Nanobody variants against small ribosomal subunit protein uS8

The target is small ribosomal subunit protein uS8 from the Microgenomates group.

Target sequence: MVNYPIGDFLIKLKNAALAGRSEVVMPYSKLVFKVAELLKKEKYLRDIKKNEGDLVVDLAYMKKQPVLVEMKLVSKPGRRVYKKVDQLKKLKGLSFYIISTPEGVMTSKEAIKKNLGGEVISEIH

Starting nanobody sequence: QLQLVESGGGLVQAGGSMRLSCAASRNIDNYVVGWHRQAPGKQRELVAKILYEGPYYADSVKGRFTISRDNTKNTVYLQMNSLKVEDTAVYYCAASDLGTFEEYWGQGTQVTVSS

Here is the predicted structure of the unmutated complex.
């Protein structure tokens, strides 16, 4: 019933960052790949590879510190959080947010610009 | 509760420089810190933020502004060079607790760039 590949991916990234690992491998899915592309664009990931059935990502590091320092899931299995555009505008200014919208996965800033509400997936530093 | 107080704003000629300071009421080692600005009639926008190293800058200020922090003084700085009239805004210091994500804001300081 509950399958949450985006949440699982983000938790794997957090755990890898805490452990000082640079690589995360998980089963490929189009949705997770789009989340990884967003994180690479935002400089949290250094590289993304699709290796037949697997998604392989490298975490970005700066001066031996992971760029992804902390992550909090906002939506969870059994408790999804949806916000309209006006509510997205009230989100915190220093945080990076991932939003799942009808037009795809994007940042809260991009969703607001497109006048789209959606599911608030996570808050990241 | 963390309190933030900005200073260093004022009037400056285009092409000039100005340094903003943000004094925190306690240790900020465990905070993401940054600067936002709000021009008249515009939405507030992120200007710069920093945690350890590798600061993040808005495209409009990249190469002209430098954020830094002195954790021994619990102070955040924004060095603004090559100022333009469009940099005129109220500048706000902000800090977000790394572990709780709770966010704190200063009252703002006016920066006015005259031509």
């Amino acid at each position: 019933m509950v399958n949450y590949p985006i949440g699982d991916f983000l938790i794997k990234l957090k755990n890898a960052a805490l452990a000082g690992r640079s690589e995360v491998v998980m089963p490929y899915s189009k949705l997770v790949f789009k989340v990884a592309e967003l994180l690479k664009k935002e400089k949290y990931l250094r590289d993304i590879k699709k290796n037949e059935g697997d998604l392989v990502v490298d975490l970005a590091y700066m001066k031996k510190q992971p760029v992804l320092v902390e992550m909090k899931l906002v939506s969870k299995p059994g408790r999804r959080v949806y916000k309209k555009v006006d509510q997205l505008k009230k989100l915190k200014g220093l945080s990076f947010y991932i939003i799942s919208t009808p037009e795809g996965v994007m940042t809260s800033k991009e969703a607001i610009k497109k006048n789209l509400g959606g599911e608030v997936i996570s808050e990241i530093h | 509760q963390l309190q933030l107080v900005e200073s260093g704003g004022g009037l400056v000629q285009a092409g000039g420089s100005m340094r903003l300071s943000c004094a925190a009421s306690r240790n900020i080692d465990n905070y993401v810190v940054g600067w936002h600005r709000q021009a008249p009639g515009k939405q507030r926008e992120l200007v710069a933020k920093i945690l350890y190293e590798g600061p993040y800058y808005a495209d409009s200020v990249k190469g002209r502004f430098t954020i830094s922090r002195d954790n021994t003084k619990n102070t955040v700085y924004l060095q603004m060079n090559s100022l333009k009239v469009e940099d005129t805004a109220v500048y706000y210091c902000a800090a977000s607790d790394l572990g709780t994500f709770e966010e704190y804001w200063g009252q703002g300081t006016q920066v006015t760039v005259s031509s």

All structures and effects on binding here are computed, so take them as plausible estimates, none of which has been measured.

1. L51I changes a CDR2 leucine (numbering runs sequentially along each chain) that rests against target V69. The variant comes out far ahead of the starting design in the prediction and becomes the running best. I51 keeps the V69 contact and also reaches target H125. Both side chains are hydrophobic and equal in size, so the likely gain is in shape: branching closer to the backbone seems to fit these strand residues better.

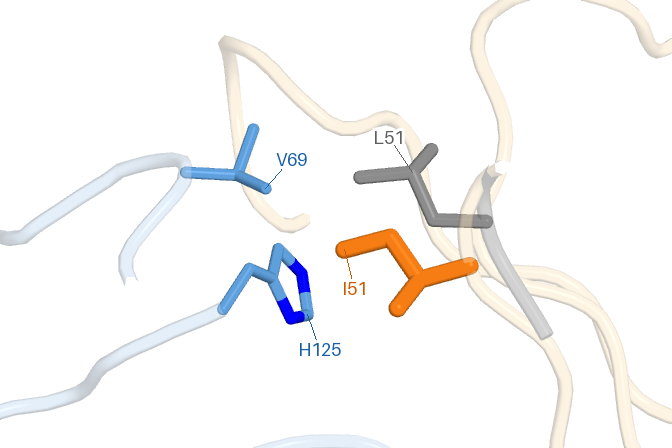
L51I beside target V69 and H125, with the old side chain gray, the new one orange and target residues blue. Only one of the repeated predictions is pictured each time, with dashes for its possible hydrogen bonds; some don't hold up in repeat predictions, and the text doesn't count them.

2. F101T replaces a CDR3 phenylalanine that lies across target strand residues E70, M71, K72, E123, I124 and H125, while its backbone hydrogen-bonds to target K92. Predicted affinity falls sharply, and F101 stays. The nanobody can no longer be placed reliably, leaving no new contacts to inspect. Threonine is probably too small and polar to cover the surface under the ring.

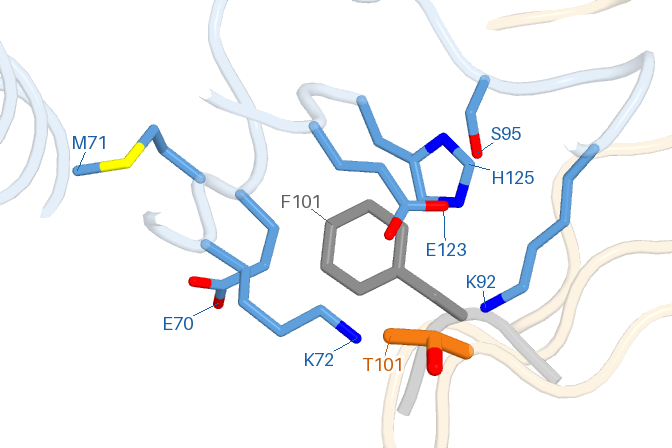
F101T overlaid on the earlier pose, with target E70, M71, K72, E123 and H125.

3. F101V puts valine in place of the same ring, which spans target E70 to K72 and E123 to H125. This is predicted to impair binding severely and is dropped. No trustworthy binding arrangement emerges. Valine is about the size of threonine but has no hydroxyl, which suggests that being hydrophobic is not enough here.

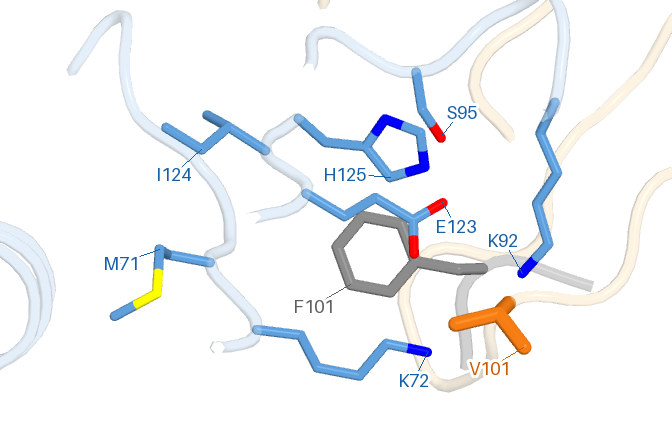
F101V overlaid on the earlier pose, near target M71, K72, I124 and H125.

4. F101Q tries a longer, flexible side chain where phenylalanine meets those target strands. It comes out far behind the running best in the prediction, and its position on the target is uncertain. Glutamine has more reach than valine, but its polar amide presumably cannot replace a broad, rigid, nonpolar face.

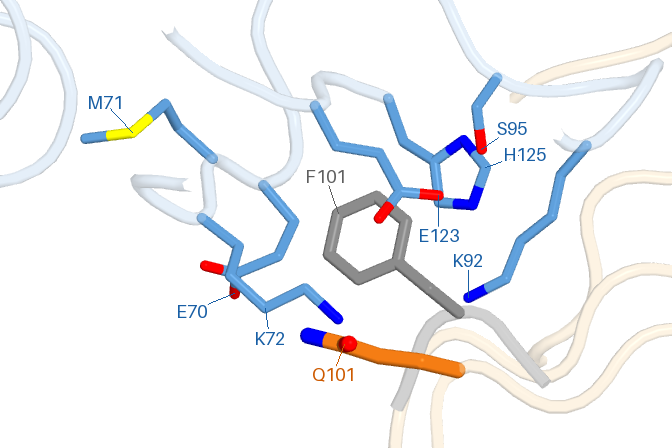
F101Q superimposed on the earlier pose, among target E70, M71, K72 and E123.

5. F101W offers a larger aromatic ring to the same patch around target M71 and I124. The mutation is expected to hurt badly, so phenylalanine is retained. The complex has no dependable geometry. Since smaller residues also fare poorly, a reasonable inference is that the site closely matches a phenyl ring and cannot easily take an indole.

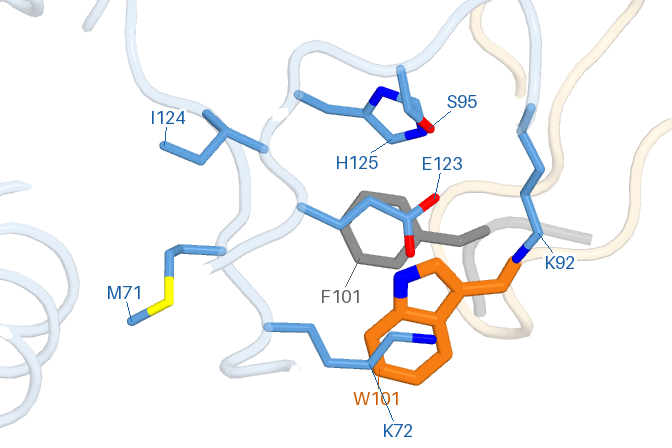
F101W set on the earlier pose, with target M71, K72, I124 and H125.

6. G99R adds a long, positively charged side chain at a CDR3 glycine that has no consistent contact with the target. Predicted affinity rises, making L51I+G99R the running best. R99 forms a salt bridge with target E70 and a hydrogen bond to the backbone of target V69, while binder V32 picks up a contact with target L94. The new polar links may explain the gain, though replacing a flexible glycine could also steady the loop.

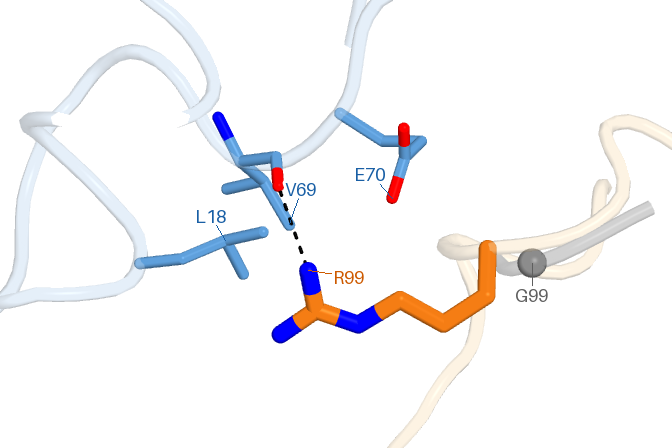
G99R with target L18, V69 and E70.

7. I51Q puts a polar amide where isoleucine touches target V69 and H125. The modelled interface deteriorates, and I51 is kept. Q51 gives up both contacts and hydrogen-bonds to target Y44. Elsewhere, binder E53 gains a contact with target K43, but binder H36 loses its hydrogen bond to the backbone of target G93. The nanobody appears to shift, and the new interactions probably do not repay the lost packing.

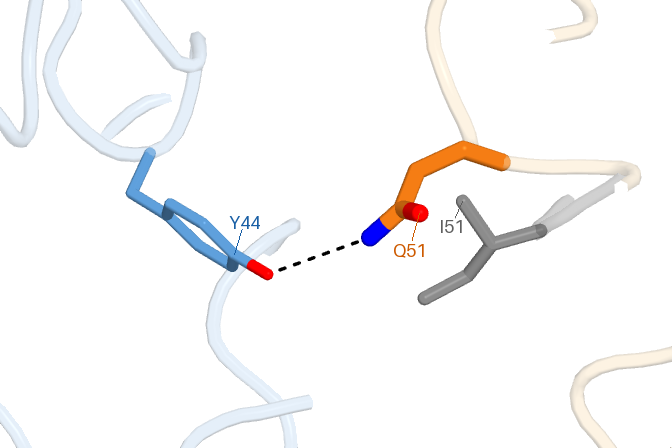
I51Q near target Y44, with the earlier binder superimposed on the new pose.

8. F101V is tried again, now with R99 present, removing the ring that covers target E70 to K72 and E123 to H125. Predicted affinity drops steeply, and the running best stands. As before, the nanobody finds no convincing placement. The nearby arginine apparently cannot make up for the missing phenylalanine.

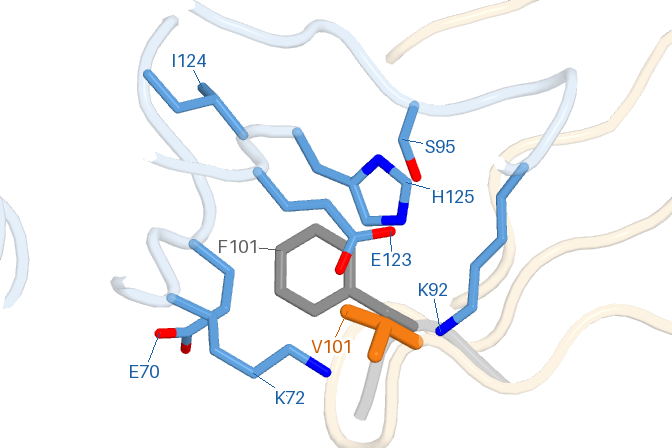
F101V overlaid on the earlier pose, beside target E70, K72, I124 and H125.

9. D97S removes a negative charge from a CDR3 residue that only grazes target H125. Predicted binding is essentially unchanged, and D97 stays. Serine is just as marginal a contact. The salt bridge from binder R99 to target E70 disappears with no evident cost, a hint that this bridge is not the whole benefit of G99R.

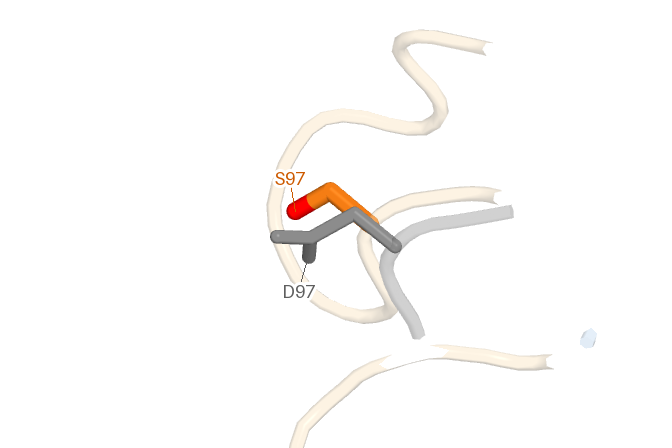
D97S, with no target residue near enough to draw.

10. V32Y enlarges a CDR1 valine that sits against target L94 and H125. The variant lands far behind in the prediction and is discarded. With no reliable model of the complex, the cause has to be inferred from the valine's surroundings: there is probably too little room between the two proteins for a tyrosine ring.

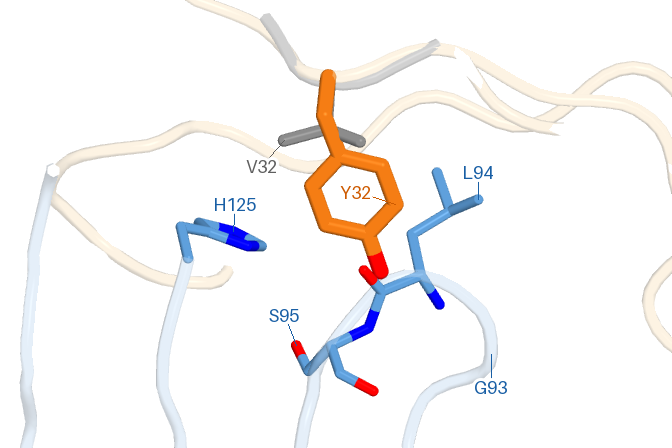
V32Y placed on the earlier pose, with target G93, L94, S95 and H125.

11. E103W replaces a CDR3 glutamate that leans on target K92 and hydrogen-bonds to the backbone of target G93 and L94. It is predicted to impair binding greatly, so E103 remains. How this variant would sit on the target is unresolved. A carboxylate can accept hydrogen bonds from a loop's backbone NH groups, whereas tryptophan's side chain cannot, and its bulk may add to the problem.

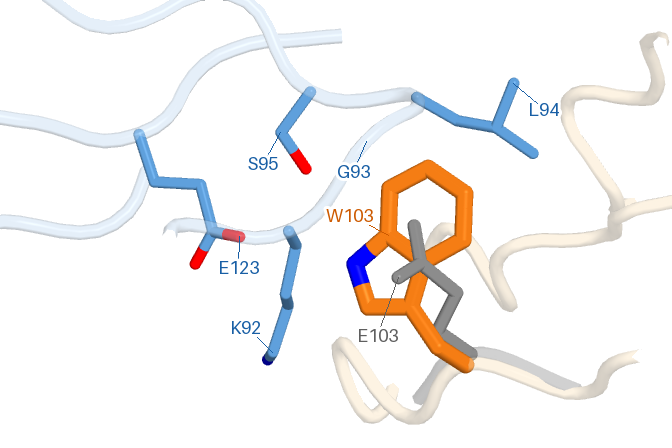
E103W overlaid on the earlier pose, near target K92, G93, L94 and S95.

12. A94Y introduces a large ring at the base of CDR3, where the binder's alanine touches target L94. Predicted affinity falls a long way, and alanine is kept. No credible bound arrangement is found. Target L94 is already surrounded by binder V32, H36, K49 and S96, so a tyrosine would likely crowd the space it occupies.

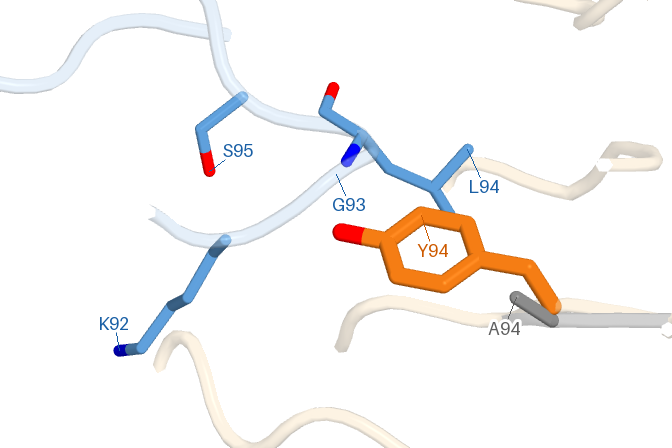
A94Y superimposed on the earlier pose, with target K92, G93, L94 and S95.

13. G54N gives a small polar side chain to a CDR2 glycine that makes no lasting target contact. The modelled interface improves, and L51I+G99R+G54N is carried forward as the running best. N54 settles against target M62, next to the loop residue K63 that binder E53 pairs with. The benefit plausibly comes from extending the contact surface along this loop, as no new hydrogen bond to the target appears.

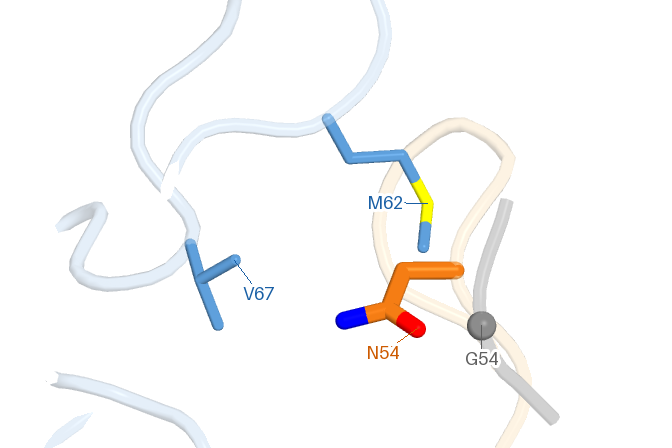
G54N with target M62 and V67.

14. E103T shortens and neutralizes the glutamate that holds the target loop at K92, G93 and L94. The prediction puts it far behind, and it is not kept. T103 only brushes target G93. Binder H36 also loses its contact with target L94, binder S96 its hydrogen bond to target H125, and binder F101 its backbone hydrogen bond to target K92. That lysine now lies near binder R44, another positive charge. Threonine seems too short to secure the loop, and neighboring interactions loosen with it.

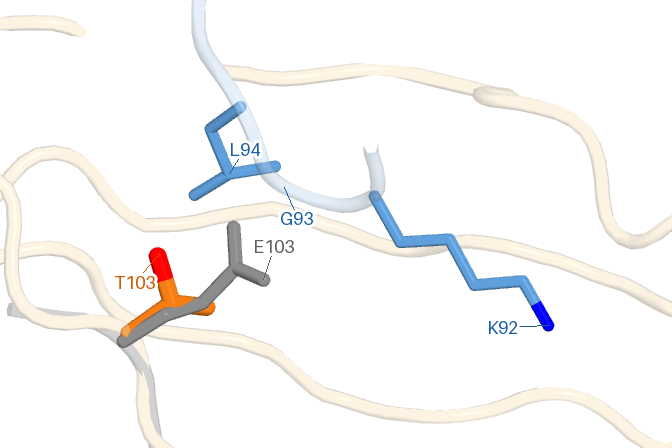
E103T beside target K92, G93 and L94.

15. I51V trims a carbon from the isoleucine, which in the current running best rests on target H125. The two designs come out about level in the prediction, so I51 stays. V51 contacts target V69 instead. Taken with the leucine and glutamine results, this suggests that a beta-branched hydrophobic side chain matters more here than its exact length.

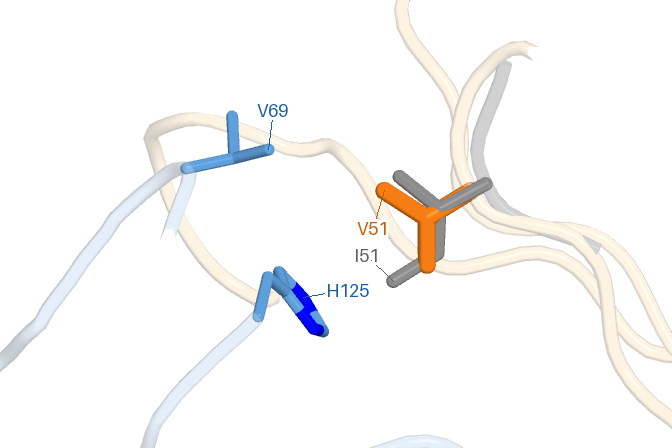
I51V with target V69 and H125.

16. R99Y substitutes an aromatic residue for the arginine that pairs with target E70 and hydrogen-bonds to the backbone of target V69. Predicted affinity hardly moves, and R99 is retained. Y99 makes only glancing contact with those residues, so the contacts do not explain the tie. Perhaps much of the advantage at this position comes from having something other than glycine.

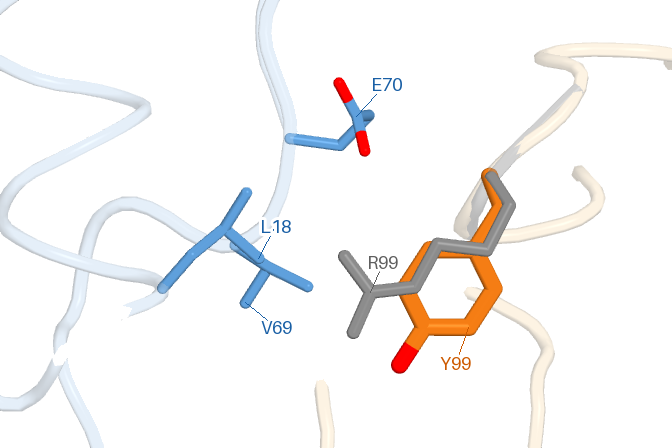
R99Y near target L18, V69 and E70.

17. E103W returns, this time alongside N54, replacing the glutamate that touches target K92 and bonds to the backbone of target G93 and L94. The modelled interface deteriorates severely, leaving the running best unchanged. Here the contacts can be read: W103 lies against target G93 without the hydrogen bonds. Binder H36 loses its packing with target G93, binder E53 its packing with target K63, and binder F101 its backbone bond to target K92. Extra surface seems a poor substitute for the polar grip.

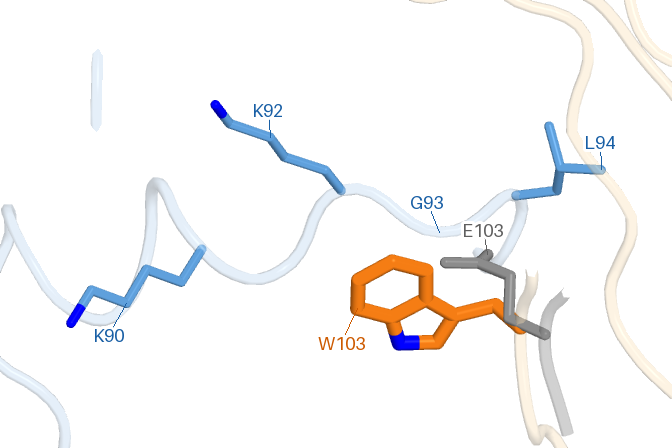
E103W with target K90, K92, G93 and L94.

18. E103V places a small hydrophobic residue where the glutamate engages the target's K92 to L94 loop. It is expected to hurt binding and is set aside. V103 touches target G93, and binder W105 gains a contact with target K92. However, binder H36 no longer packs against target G93 or L94, and binder F101 loses its backbone bond to target K92. The W105 contact may be why the penalty is milder than with threonine or tryptophan, but none of these replacements preserves the glutamate's hydrogen bonds.

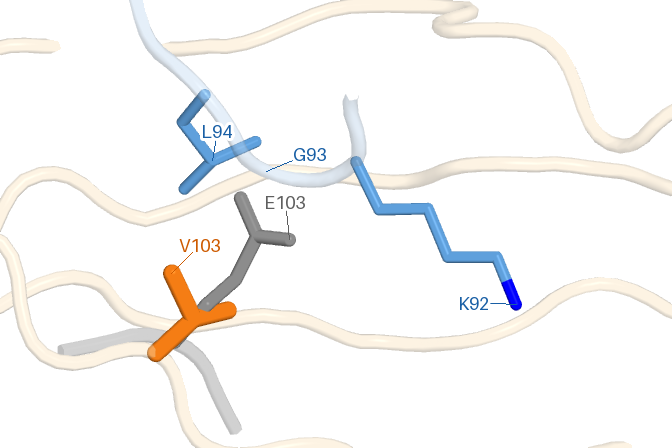
E103V beside target K92, G93 and L94.

19. T100R puts a positive charge at a CDR3 threonine that just skims target K72. The predicted effect is neutral, and T100 stays. R100 is similarly peripheral, probably able to keep its charge clear of the lysine while adding nothing useful.

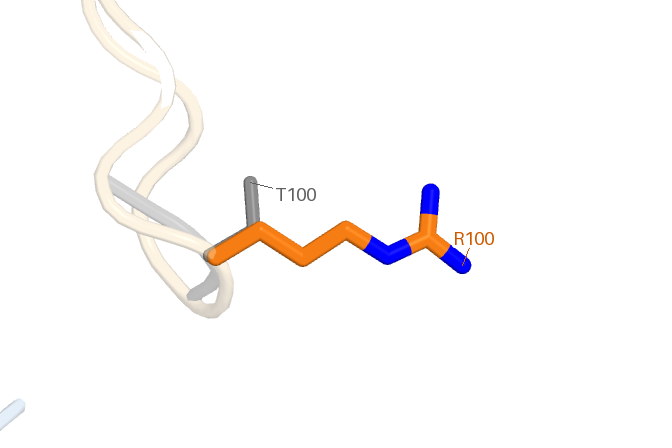
T100R, with no target residue within drawing distance.

The best design overall is L51I+G99R+G54N, which comes out far ahead of the start in the prediction and has a confidently modelled interface.

Final sequence: QLQLVESGGGLVQAGGSMRLSCAASRNIDNYVVGWHRQAPGKQRELVAKIIYENPYYADSVKGRFTISRDNTKNTVYLQMNSLKVEDTAVYYCAASDLRTFEEYWGQGTQVTVSS

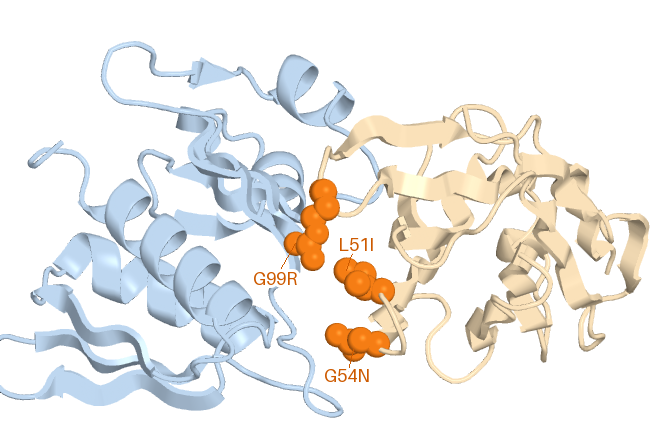
The whole final complex, with the target pale blue, the binder pale orange and the side chains of I51, N54 and R99 as orange spheres.

For this target, the predictions favor a binder anchored by two CDR3 residues. Position 101 wants phenylalanine across the target's E70 to K72 and E123 to H125 strands, with threonine, valine, glutamine and tryptophan all expected to hurt greatly. Position 103 wants glutamate, apparently to hydrogen-bond to the backbone of target G93 and L94. Around target L94, binder positions 32 and 94 do better with compact valine and alanine than with tyrosine. Binder H36, K49 and S96 also line that site, and binder Y52 and E53 meet target Q65 and K63 respectively, although no variant tests them.

Beyond that core, predicted binding benefits from a beta-branched hydrophobic residue at binder position 51, near target V69 and H125, and from asparagine at 54, against target M62. Arginine is favored over glycine at binder position 99, but tyrosine does about as well, so the charge looks optional. Binder positions 97 and 100 tolerate the mutations tried. The predictions argue against resizing the ring at 101, removing the carboxylate at 103, putting polar glutamine at 51, or crowding target L94 with bulky side chains.